# Side-chain swaps in an antibody against an Rrf2 family regulator

The target is an Rrf2 family transcriptional regulator from Verrucomicrobiota, and the sequence here may be just one domain of it. The binder is an antibody Fv with heavy (HC) and light (LC) chains.

Target: MRISRRAEYALRALLLIARDQEEKIHQIQELSERGNIPVKFLEQILLHLRNEGLLSSKRGVGGGYSLRKRPSDIAVLDIVELLDGPIAPLPCALERSADPCGCPDPLHCPLRPLMQQTREMIRDLFSSKTLQDLLDESRGEHALAFEI

Starting antibody: VH: QVQLQQSDAELVKPGASVKISCKASGYTFTNFYIHWAKQKPEQGLEWIGYIKPGNGRTKYNEKFKGKATLTADKSSSTAYMQLNSLTSEDSAVYFCKRGIYTHWGQGTTLTVSS VL: DIQMTQSPASLSVSVGETVTITCRASENIGKSLAWYQQKQGKSPQLLVYAASILKDGVPSRFSGSGSGTQYSLKINSLQSEDFGSYYCQHNWLQEVTFGGGTRLEIK

Computed backbone of the complex, before any changes:
Amino acid sequence: MRISRRAEYALRALLLIARDQEEKIHQIQELSERGNIPVKFLEQILLHLRNEGLLSSKRGVGGGYSLRKRPSDIAVLDIVELLDGPIAPLPCALERSADPCGCPDPLHCPLRPLMQQTREMIRDLFSSKTLQDLLDESRGEHALAFEI
Amino acid sequence: QVQLQQSDAELVKPGASVKISCKASGYTFTNFYIHWAKQKPEQGLEWIGYIKPGNGRTKYNEKFKGKATLTADKSSSTAYMQLNSLTSEDSAVYFCKRGIYTHWGQGTTLTVSS
Amino acid sequence: DIQMTQSPASLSVSVGETVTITCRASENIGKSLAWYQQKQGKSPQLLVYAASILKDGVPSRFSGSGSGTQYSLKINSLQSEDFGSYYCQHNWLQEVTFGGGTRLEIK
């Protein structure tokens, strides 16, 4: 089970933007270089995030992107499921009968309850981590003798 | 096996304060948000706010700012909600909840009666 | 703040009928919508999350749908145990709002 490259890049870009406070405008080339994100991918990701209400864009000279929501309002789960759809370790973890997992008896499969529990645990964790939480944890880990 | 055990029903007088507890077990308490909701008899659910016990971050529904105060005790794995200056409008069942969509406490009935 | 408008407020229907309950959000909530069933005196029980995903153990006569600002819960061939209250809830971007609820009563 993997988070897509698209979701990973989206999270990287959002963390870069969230790190710089106060409505700073971020140009695509800057985010691409700082995040090591291919520009073609990043263009589509930023547009999608803007269309979903997470980013604002400014046109013209000096234009780019900024956050529309506070970093403490954006959970990791929001981004992952926005870009990848529902998290599922196996297809059967999503629904009882819609996507057969190849199990000989899908209605009585012993793996399905485990995979559904695993899905719930992952969703629980991802919803408990906001962009602000990730930033705070990173700064706390690197604090020497001083507060960040 | 996540469990949220709330404190017993309370009967209190107007103007008093009450503190409702929500004891968590079966998971790492500091890693997850605890949310609180109010339900008046014959009425819908209303979100009060949340706390993340690990760092104390809170967010309140504006309607409940000044009414509710959310705290957490990491050593006892217990979240608390204090309600101040009680009136009959505060009579309700109050729920705590962990995470999105899943684990709810059993509810605590608060009755404010003169 | 995102507002949730749930309708209808109540329904009186017979066993075997099909019911549809709707929620309208004041802005796009990214399919971060759940449906709960609540019996009197009990905590809410999750039926559907992520707009359309049934919680394990929920009968297939329940289905959720929708995107953007419009969402529905459908109950086919209503059973006697399905009467009670139903709520939608969004959890988009760390904001939580419940719909006003729908009381489903036997006719």
């Amino acid at each position: 089970m993997r988070i897509s490259r698209r979701a990973e890049y989206a999270l990287r870009a959002l963390l870069l933007i969230a790190r710089d406070q106060e409505e700073k405008i971020h140009q695509i080339q800057e985010l691409s270089e700082r995040g090591n994100i291919p520009v073609k991918f990043l263009e589509q990701i930023l547009l999608h995030l803007r269309n979903e209400g997470l980013l604002s864009s400014k046109r013209g000279v000096g234009g780019g992107y900024s956050l529309r929501k506070r970093p403490s309002d954006i959970a990791v789960l929001d981004i992952v499921e926005l870009l990848d759809g529902p998290i599922a370790p196996l297809p059967c973890a999503l629904e009882r009968s819609a996507d057969p997992c190849g199990c000989p008896d899908p209605l009585h499969c012993p793996l399905r309850p485990l995979m559904q529990q695993t899905r719930e645990m992952i969703r629980d964790l991802f919803s408990s981590k906001t962009l602000q939480d990730l930033l705070d944890e990173s700064r706390g880990e690197h604090a020497l003798a001083f507060e960040i | 096996q996540v469990q949220l055990q709330q404190s017993d029903a309370e009967l209190v007088k107007p103007g008093a304060s009450v503190k409702i507890s929500c004891k968590a077990s079966g998971y790492t308490f500091t890693n997850f948000y605890i949310h609180w909701a109010k339900q008046k008899p014959e009425q819908g659910l209303e979100w009060i706010g949340y706390i993340k016990p690990g760092n104390g971050r809170t967010k309140y529904n504006e309607k409940f700012k000044g009414k509710a105060t959310l705290t957490a005790d990491k050593s006892s794995s217990t979240a608390y909600m204090q309600l101040n200056s009680l009136t009959s409008e505060d009579s309700a069942v109050y729920f705590c909840k962990r995470g999105i969509y899943t684990h709810w406490g059993q509810g605590t009935t608060l009755t404010v009666s003169s | 703040d995102i507002q949730m408008t749930q309708s209808p407020a109540s329904l009186s229907v017979s066993v075997g009928e099909t019911v549809t309950i709707t929620c309208r959000a004041s802005e796009n909530i990214g399919k971060s919508l759940a449906w709960y069933q609540q019996k009197q005196g009990k905590s809410p029980q999750l039926l559907v999350y992520a707009a359309s995903i049934l919680k394990d153990g929920v009968p297939s006569r329940f289905s959720g749908s929708g995107s953007g600002t419009q969402y529905s819960l459908k109950i086919n061939s209503l059973q006697s145990e399905d009467f009670g209250s139903y709520y939608c809830q969004h959890n988009w971007l760390q904001e939580v709002t419940f719909g006003g609820g729908t009381r489903l009563e036997i006719k």

The site is largely helical and rich in charge. The starting HC sits mainly against D124, S128 and D133. The LC meets R119, E120 and R123, and its CDR-L3 reaches a patch around D73 and D78.

Antibody residues always carry HC or LC, and unprefixed residues belong to the target. Numbering is sequential along each chain and follows no antibody scheme. All structures and binding changes here come from computation, not measurement. Each mutant is made from the running best and compared with it.

## HC Y50D

HC Y50D ranks worse than the starting design, which remains the running best. The CDR-H2 tyrosine only grazes S72, and the aspartate mutant yields no reliable pose to inspect. Losing a large ring may unsettle the antibody's own packing, but the contacts cannot establish a cause.

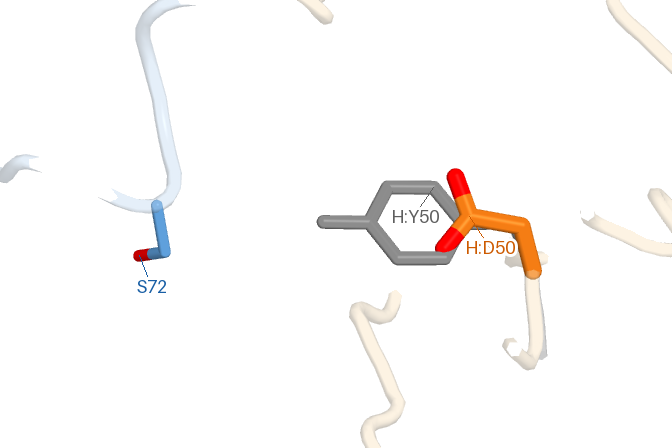
HC Y50D beside target S72, with the old side chain in gray, the new one in orange and target residues in blue. In every panel, a dashed line is a polar contact in that particular model; the text goes by what most predictions agree on, which may be fewer bonds.

## LC Y49E

With LC Y49E, predicted affinity rises, and the mutant becomes the running best. This framework tyrosine lies against R119 and R123 and hydrogen-bonds to R119. Glutamate forms salt bridges with both. A pair of neighboring arginines concentrates positive charge, which probably makes a carboxylate a better partner than a neutral ring.

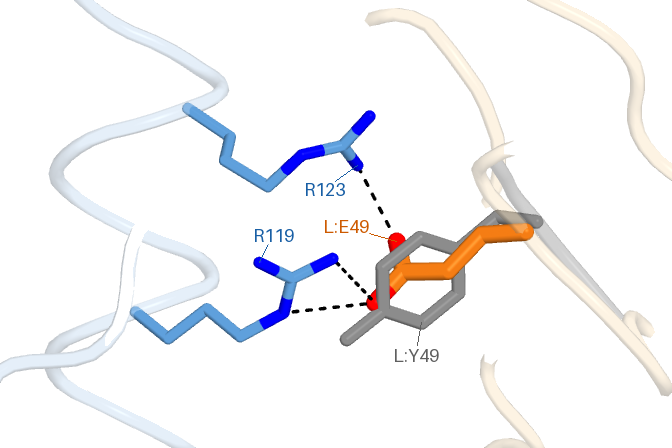
LC Y49E with target R119 and R123.

## HC Y33T

HC Y33T scores far above the running best and is carried forward along with LC Y49E. The CDR-H1 tyrosine rests on S128 and hydrogen-bonds to D133. Threonine instead sits against D124, making both side-chain and backbone hydrogen bonds to it.

The neighbors change partners too. HC N31 and HC F32 leave S128 for M121, HC F32 also reaches E120, and HC K52 loses its salt bridge with D133. The short side chain seems to let the loop settle farther along the helix, so the benefit probably extends beyond the threonine's own bonds.

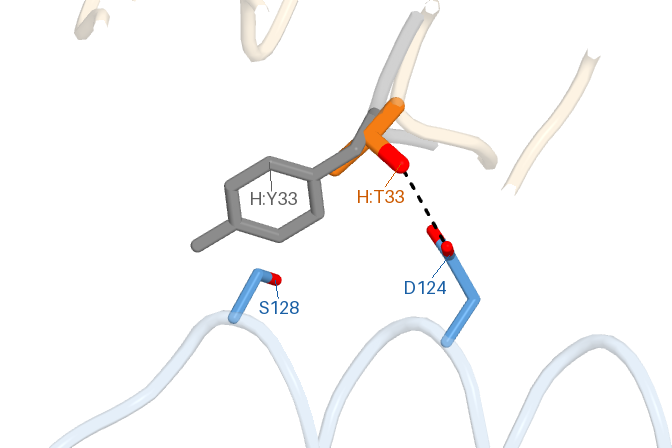
HC Y33T with target D124 and S128, the old binder laid onto the new pose.

## HC R98K

Predicted binding is essentially unchanged by HC R98K, and the arginine stays. In CDR-H3, HC R98 now forms a salt bridge with E120, which lysine hardly reaches. Meanwhile HC T102 contacts E120, and LC D56 trades its hydrogen bond to the S97 backbone for a salt bridge with R112. Either these gains compensate or the original bridge contributes little.

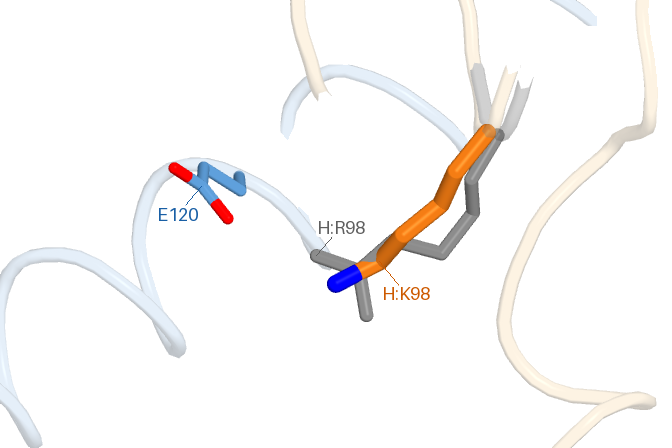
HC R98K with target E120.

## LC E49Y

LC E49Y lowers predicted affinity, so the glutamate is kept. The restored tyrosine again lies against R119 and R123 and hydrogen-bonds to R119, but the salt bridges are gone. The pose shifts, with CDR-H1 losing E120 and M121 and moving toward L125 and S128. The acid is thus favored with either residue at HC position 33, and it may help hold the whole antibody in place.

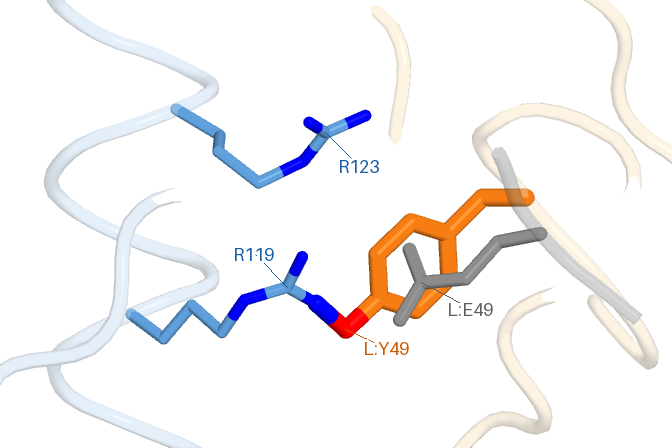
LC E49Y with target R119 and R123.

## LC D56W

The LC D56W mutant scores below the running best and is dropped. This CDR-L2 aspartate hydrogen-bonds to the backbone of S97, whereas tryptophan lies against R112, P113 and Q116. The pose shifts, and CDR-H1 again gives up E120 and M121. Accommodating the large ring may cost more elsewhere than it gains locally.

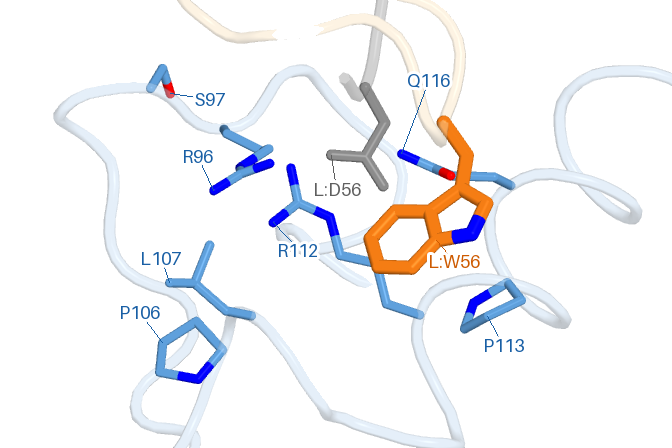
LC D56W with target R96, S97, P106, L107, R112, P113 and Q116.

## HC N31D

HC N31D ranks about level with the running best and is not adopted. Asparagine and aspartate are similar in shape, and both rest on M121 from CDR-H1. Elsewhere, HC K52 gains a hydrogen bond to S128, and LC D56 switches from S97 to R112. The new charge finds no salt-bridge partner, which may explain why it adds nothing.

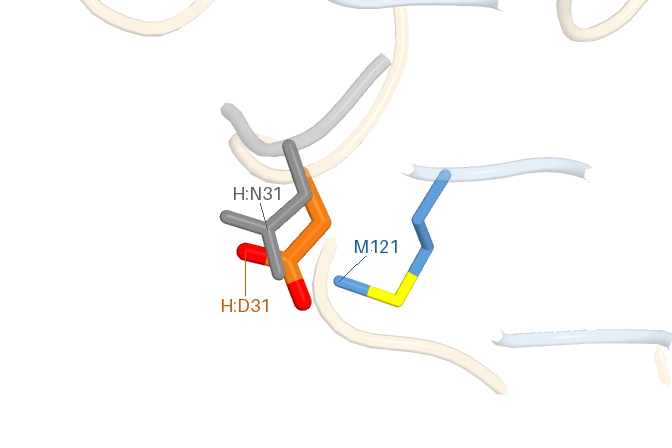
HC N31D with target M121.

## LC L54F

Predicted affinity decreases with LC L54F, so leucine remains at this CDR-L2 position. Both side chains lean on R96, and the local contact does not explain the difference. Farther away, HC N31 loses M121, HC F32 loses E120, and HC T33 moves its backbone hydrogen bond from D124 to S128. The bulkier ring may disturb the HC's seating indirectly.

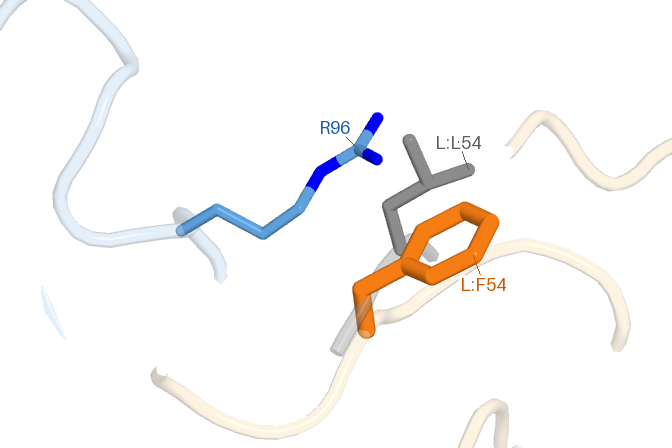
LC L54F with target R96.

## HC Y101K

HC Y101K reduces predicted binding and is set aside. The CDR-H3 tyrosine lies against R123 and hydrogen-bonds to it. Lysine loses both interactions and brings a positive charge close to the arginine, so repulsion is a likely contributor. CDR-H1 also slips off E120 and M121 toward L125 and S128.

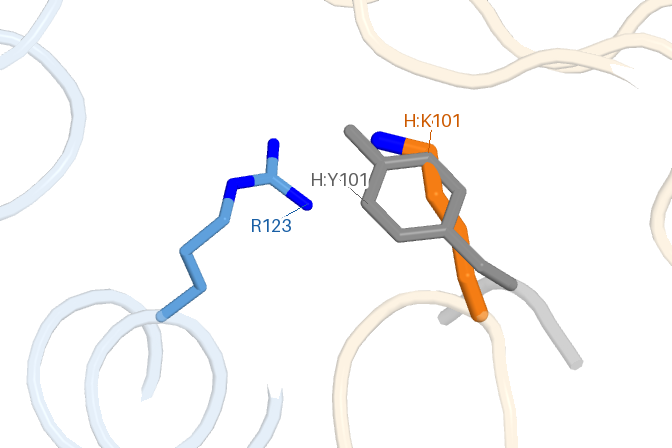
HC Y101K with target R123.

## LC D56Y

LC D56Y ranks worse, leaving the running best as it is. Tyrosine gives up the aspartate's hydrogen bond to the S97 backbone and rests on P113 and Q116. As with tryptophan, the pose shifts and CDR-H1 loses E120 and M121. The matching results suggest that this position suits a small acid better than a large aromatic group.

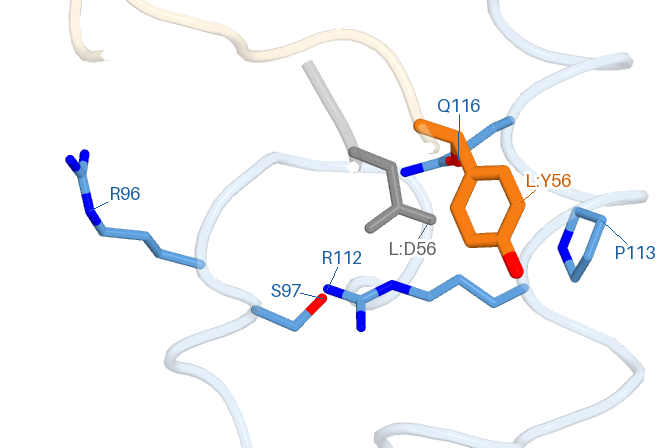
LC D56Y with target R96, S97, R112, P113 and Q116.

## HC F32N

Predicted affinity falls sharply with HC F32N, and the phenylalanine is retained. Its ring spans E120, M121 and D124, while asparagine reaches only D124. The rest of CDR-H1 suffers too, as HC N31 loses M121 and HC T33 loses its hydrogen bonds to D124. New salt bridges from HC K52 to D133 and from HC R57 to D136 do not make up the loss. The broad nonpolar ring appears to anchor the loop on the helix.

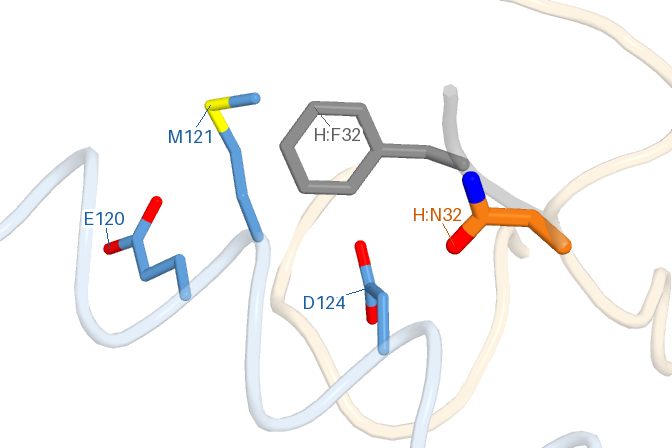
HC F32N with target E120, M121 and D124.

## LC Q94S

LC Q94S improves predicted binding and joins LC Y49E and HC Y33T in the running best. The CDR-L3 glutamine touches D73 and T130 and hydrogen-bonds to the backbone of S127. Serine concentrates on D73, staying in contact with it and bonding to its backbone through both its own backbone and its hydroxyl. HC K52 also gains a hydrogen bond to S128. A short polar side chain plausibly lets the loop fit more closely against the target's main chain.

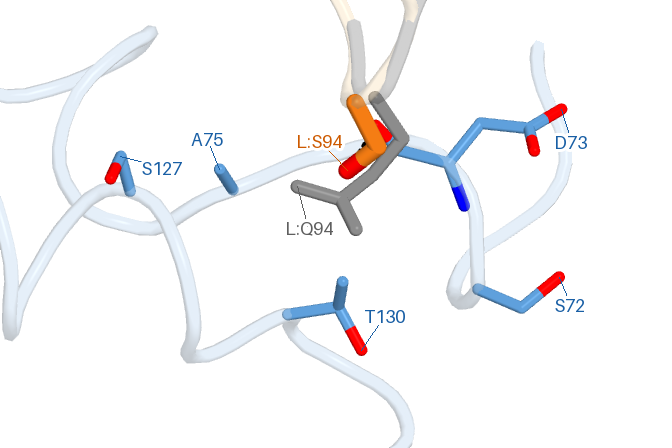
LC Q94S with target S72, D73, A75, S127 and T130.

## LC N91S

LC N91S makes no appreciable difference to predicted affinity and is not carried forward. The CDR-L3 asparagine only brushes L77 and D78, and serine only brushes D78, so little seems to be at stake locally. LC D56 loses its contact with R96 and its bond to the S97 backbone without evident cost. That bond alone is therefore unlikely to explain the preference for aspartate there.

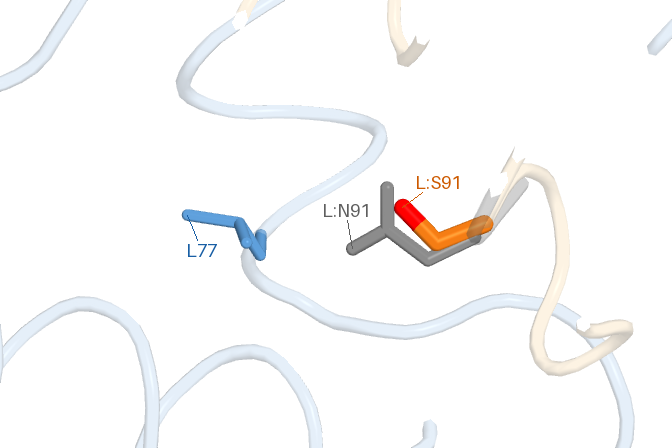
LC N91S with target L77.

## HC T33Y

The HC T33Y mutant scores far below the running best, so threonine stays. Tyrosine returns to S128 and D133, abandoning the hydrogen bonds to D124. The pose shifts, HC N31 and HC F32 lose M121, and HC F32 loses E120. HC K52 recovers its salt bridge with D133, but HC K59 comes near the like-charged R70. This largely mirrors the forward swap and supports the idea that a small residue here permits a better seating.

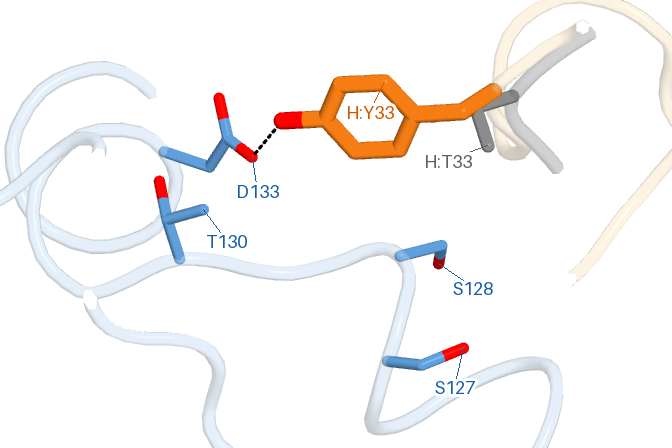
HC T33Y with target S127, S128, T130 and D133, the old binder laid onto the new pose.

## HC T102V

HC T102V ranks worse and is discarded. Valine resembles threonine with a methyl in place of the hydroxyl, and both make only glancing contact with E120 from CDR-H3. LC D56 loses its bond to the S97 backbone, but that also happens in mutants with unchanged predicted binding. The contacts leave this result unexplained.

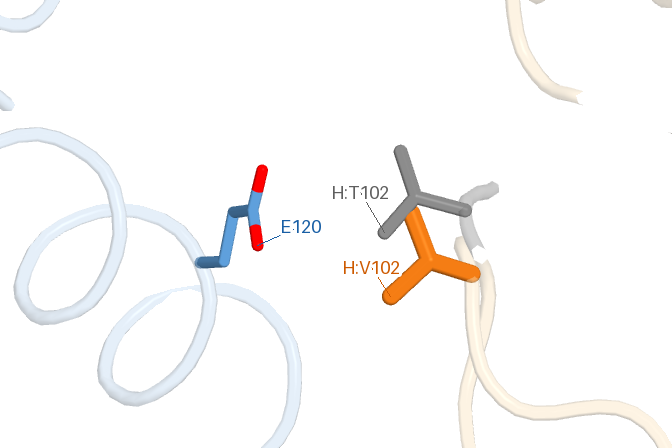
HC T102V with target E120.

## HC R57T

With HC R57T, predicted affinity decreases greatly, and the arginine is kept. It reaches from CDR-H2 to form a salt bridge with D133, whereas the short, neutral threonine has no stable contact with the target. The pose shifts, HC N31 and HC F32 lose M121 and E120 respectively, and HC T33 turns to S128. The bridge probably tethers this edge of the interface.

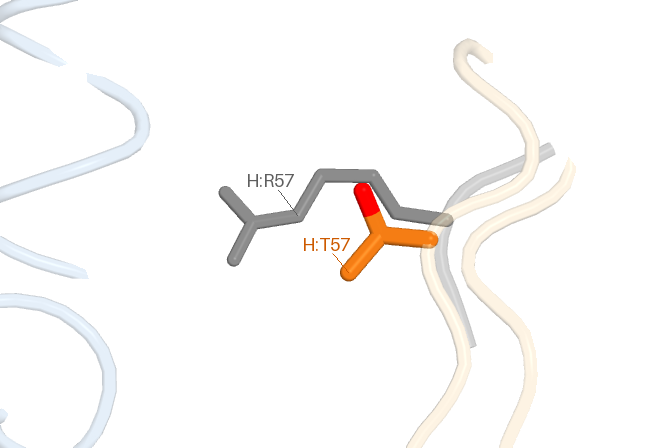
HC R57T, with the old binder laid onto the new pose and no target residue near enough to draw.

## What the predictions favor

The best design overall carries HC Y33T and LC Y49E/Q94S. It ranks far better than the start, and its interface is predicted with confidence.

Final antibody: VH: QVQLQQSDAELVKPGASVKISCKASGYTFTNFTIHWAKQKPEQGLEWIGYIKPGNGRTKYNEKFKGKATLTADKSSSTAYMQLNSLTSEDSAVYFCKRGIYTHWGQGTTLTVSS VL: DIQMTQSPASLSVSVGETVTITCRASENIGKSLAWYQQKQGKSPQLLVEAASILKDGVPSRFSGSGSGTQYSLKINSLQSEDFGSYYCQHNWLSEVTFGGGTRLEIK

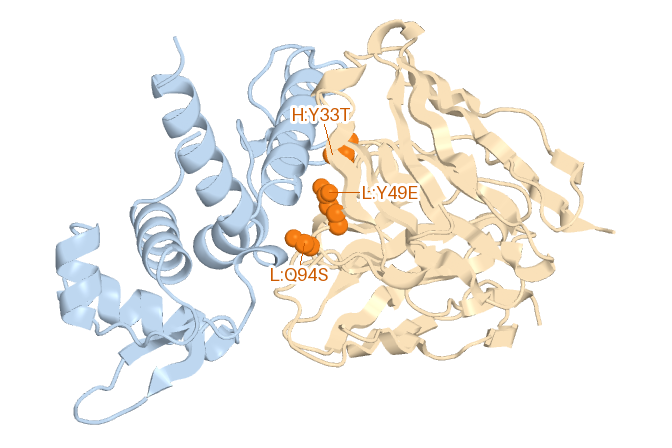
The whole final complex, with the target in pale blue, the binder in pale orange and the side chains that differ from the start as orange spheres.

The predictions favor a binder seated closely on the helix that carries R119, E120, M121, R123 and D124. That calls for an aromatic ring at HC F32 to cover E120, M121 and D124, with a small hydrogen-bonding residue at HC T33 to engage D124. The target's arginines suit an acid at LC E49, and R123 also suits the tyrosine at HC Y101.

Away from that helix, the modelled interface favors a long, basic side chain at HC R57 for D133 and a short hydroxyl at LC S94 for the backbone of D73. Beside it, LC W92 and LC L93 cover the patch around D78, though no swap tests their contribution. HC N31, HC R98 and LC N91 each tolerate a conservative replacement without gaining from it.

The predictions argue against bulky rings at HC position 33 and LC positions 54 and 56, a positive charge at HC position 101, and short polar replacements for HC F32 or HC R57. They also favor keeping HC Y50 and HC T102, for less clear reasons. Many of the poorer mutants pull CDR-H1 off E120 and M121, even from a distance, so a new local contact is best judged by whether that seating survives.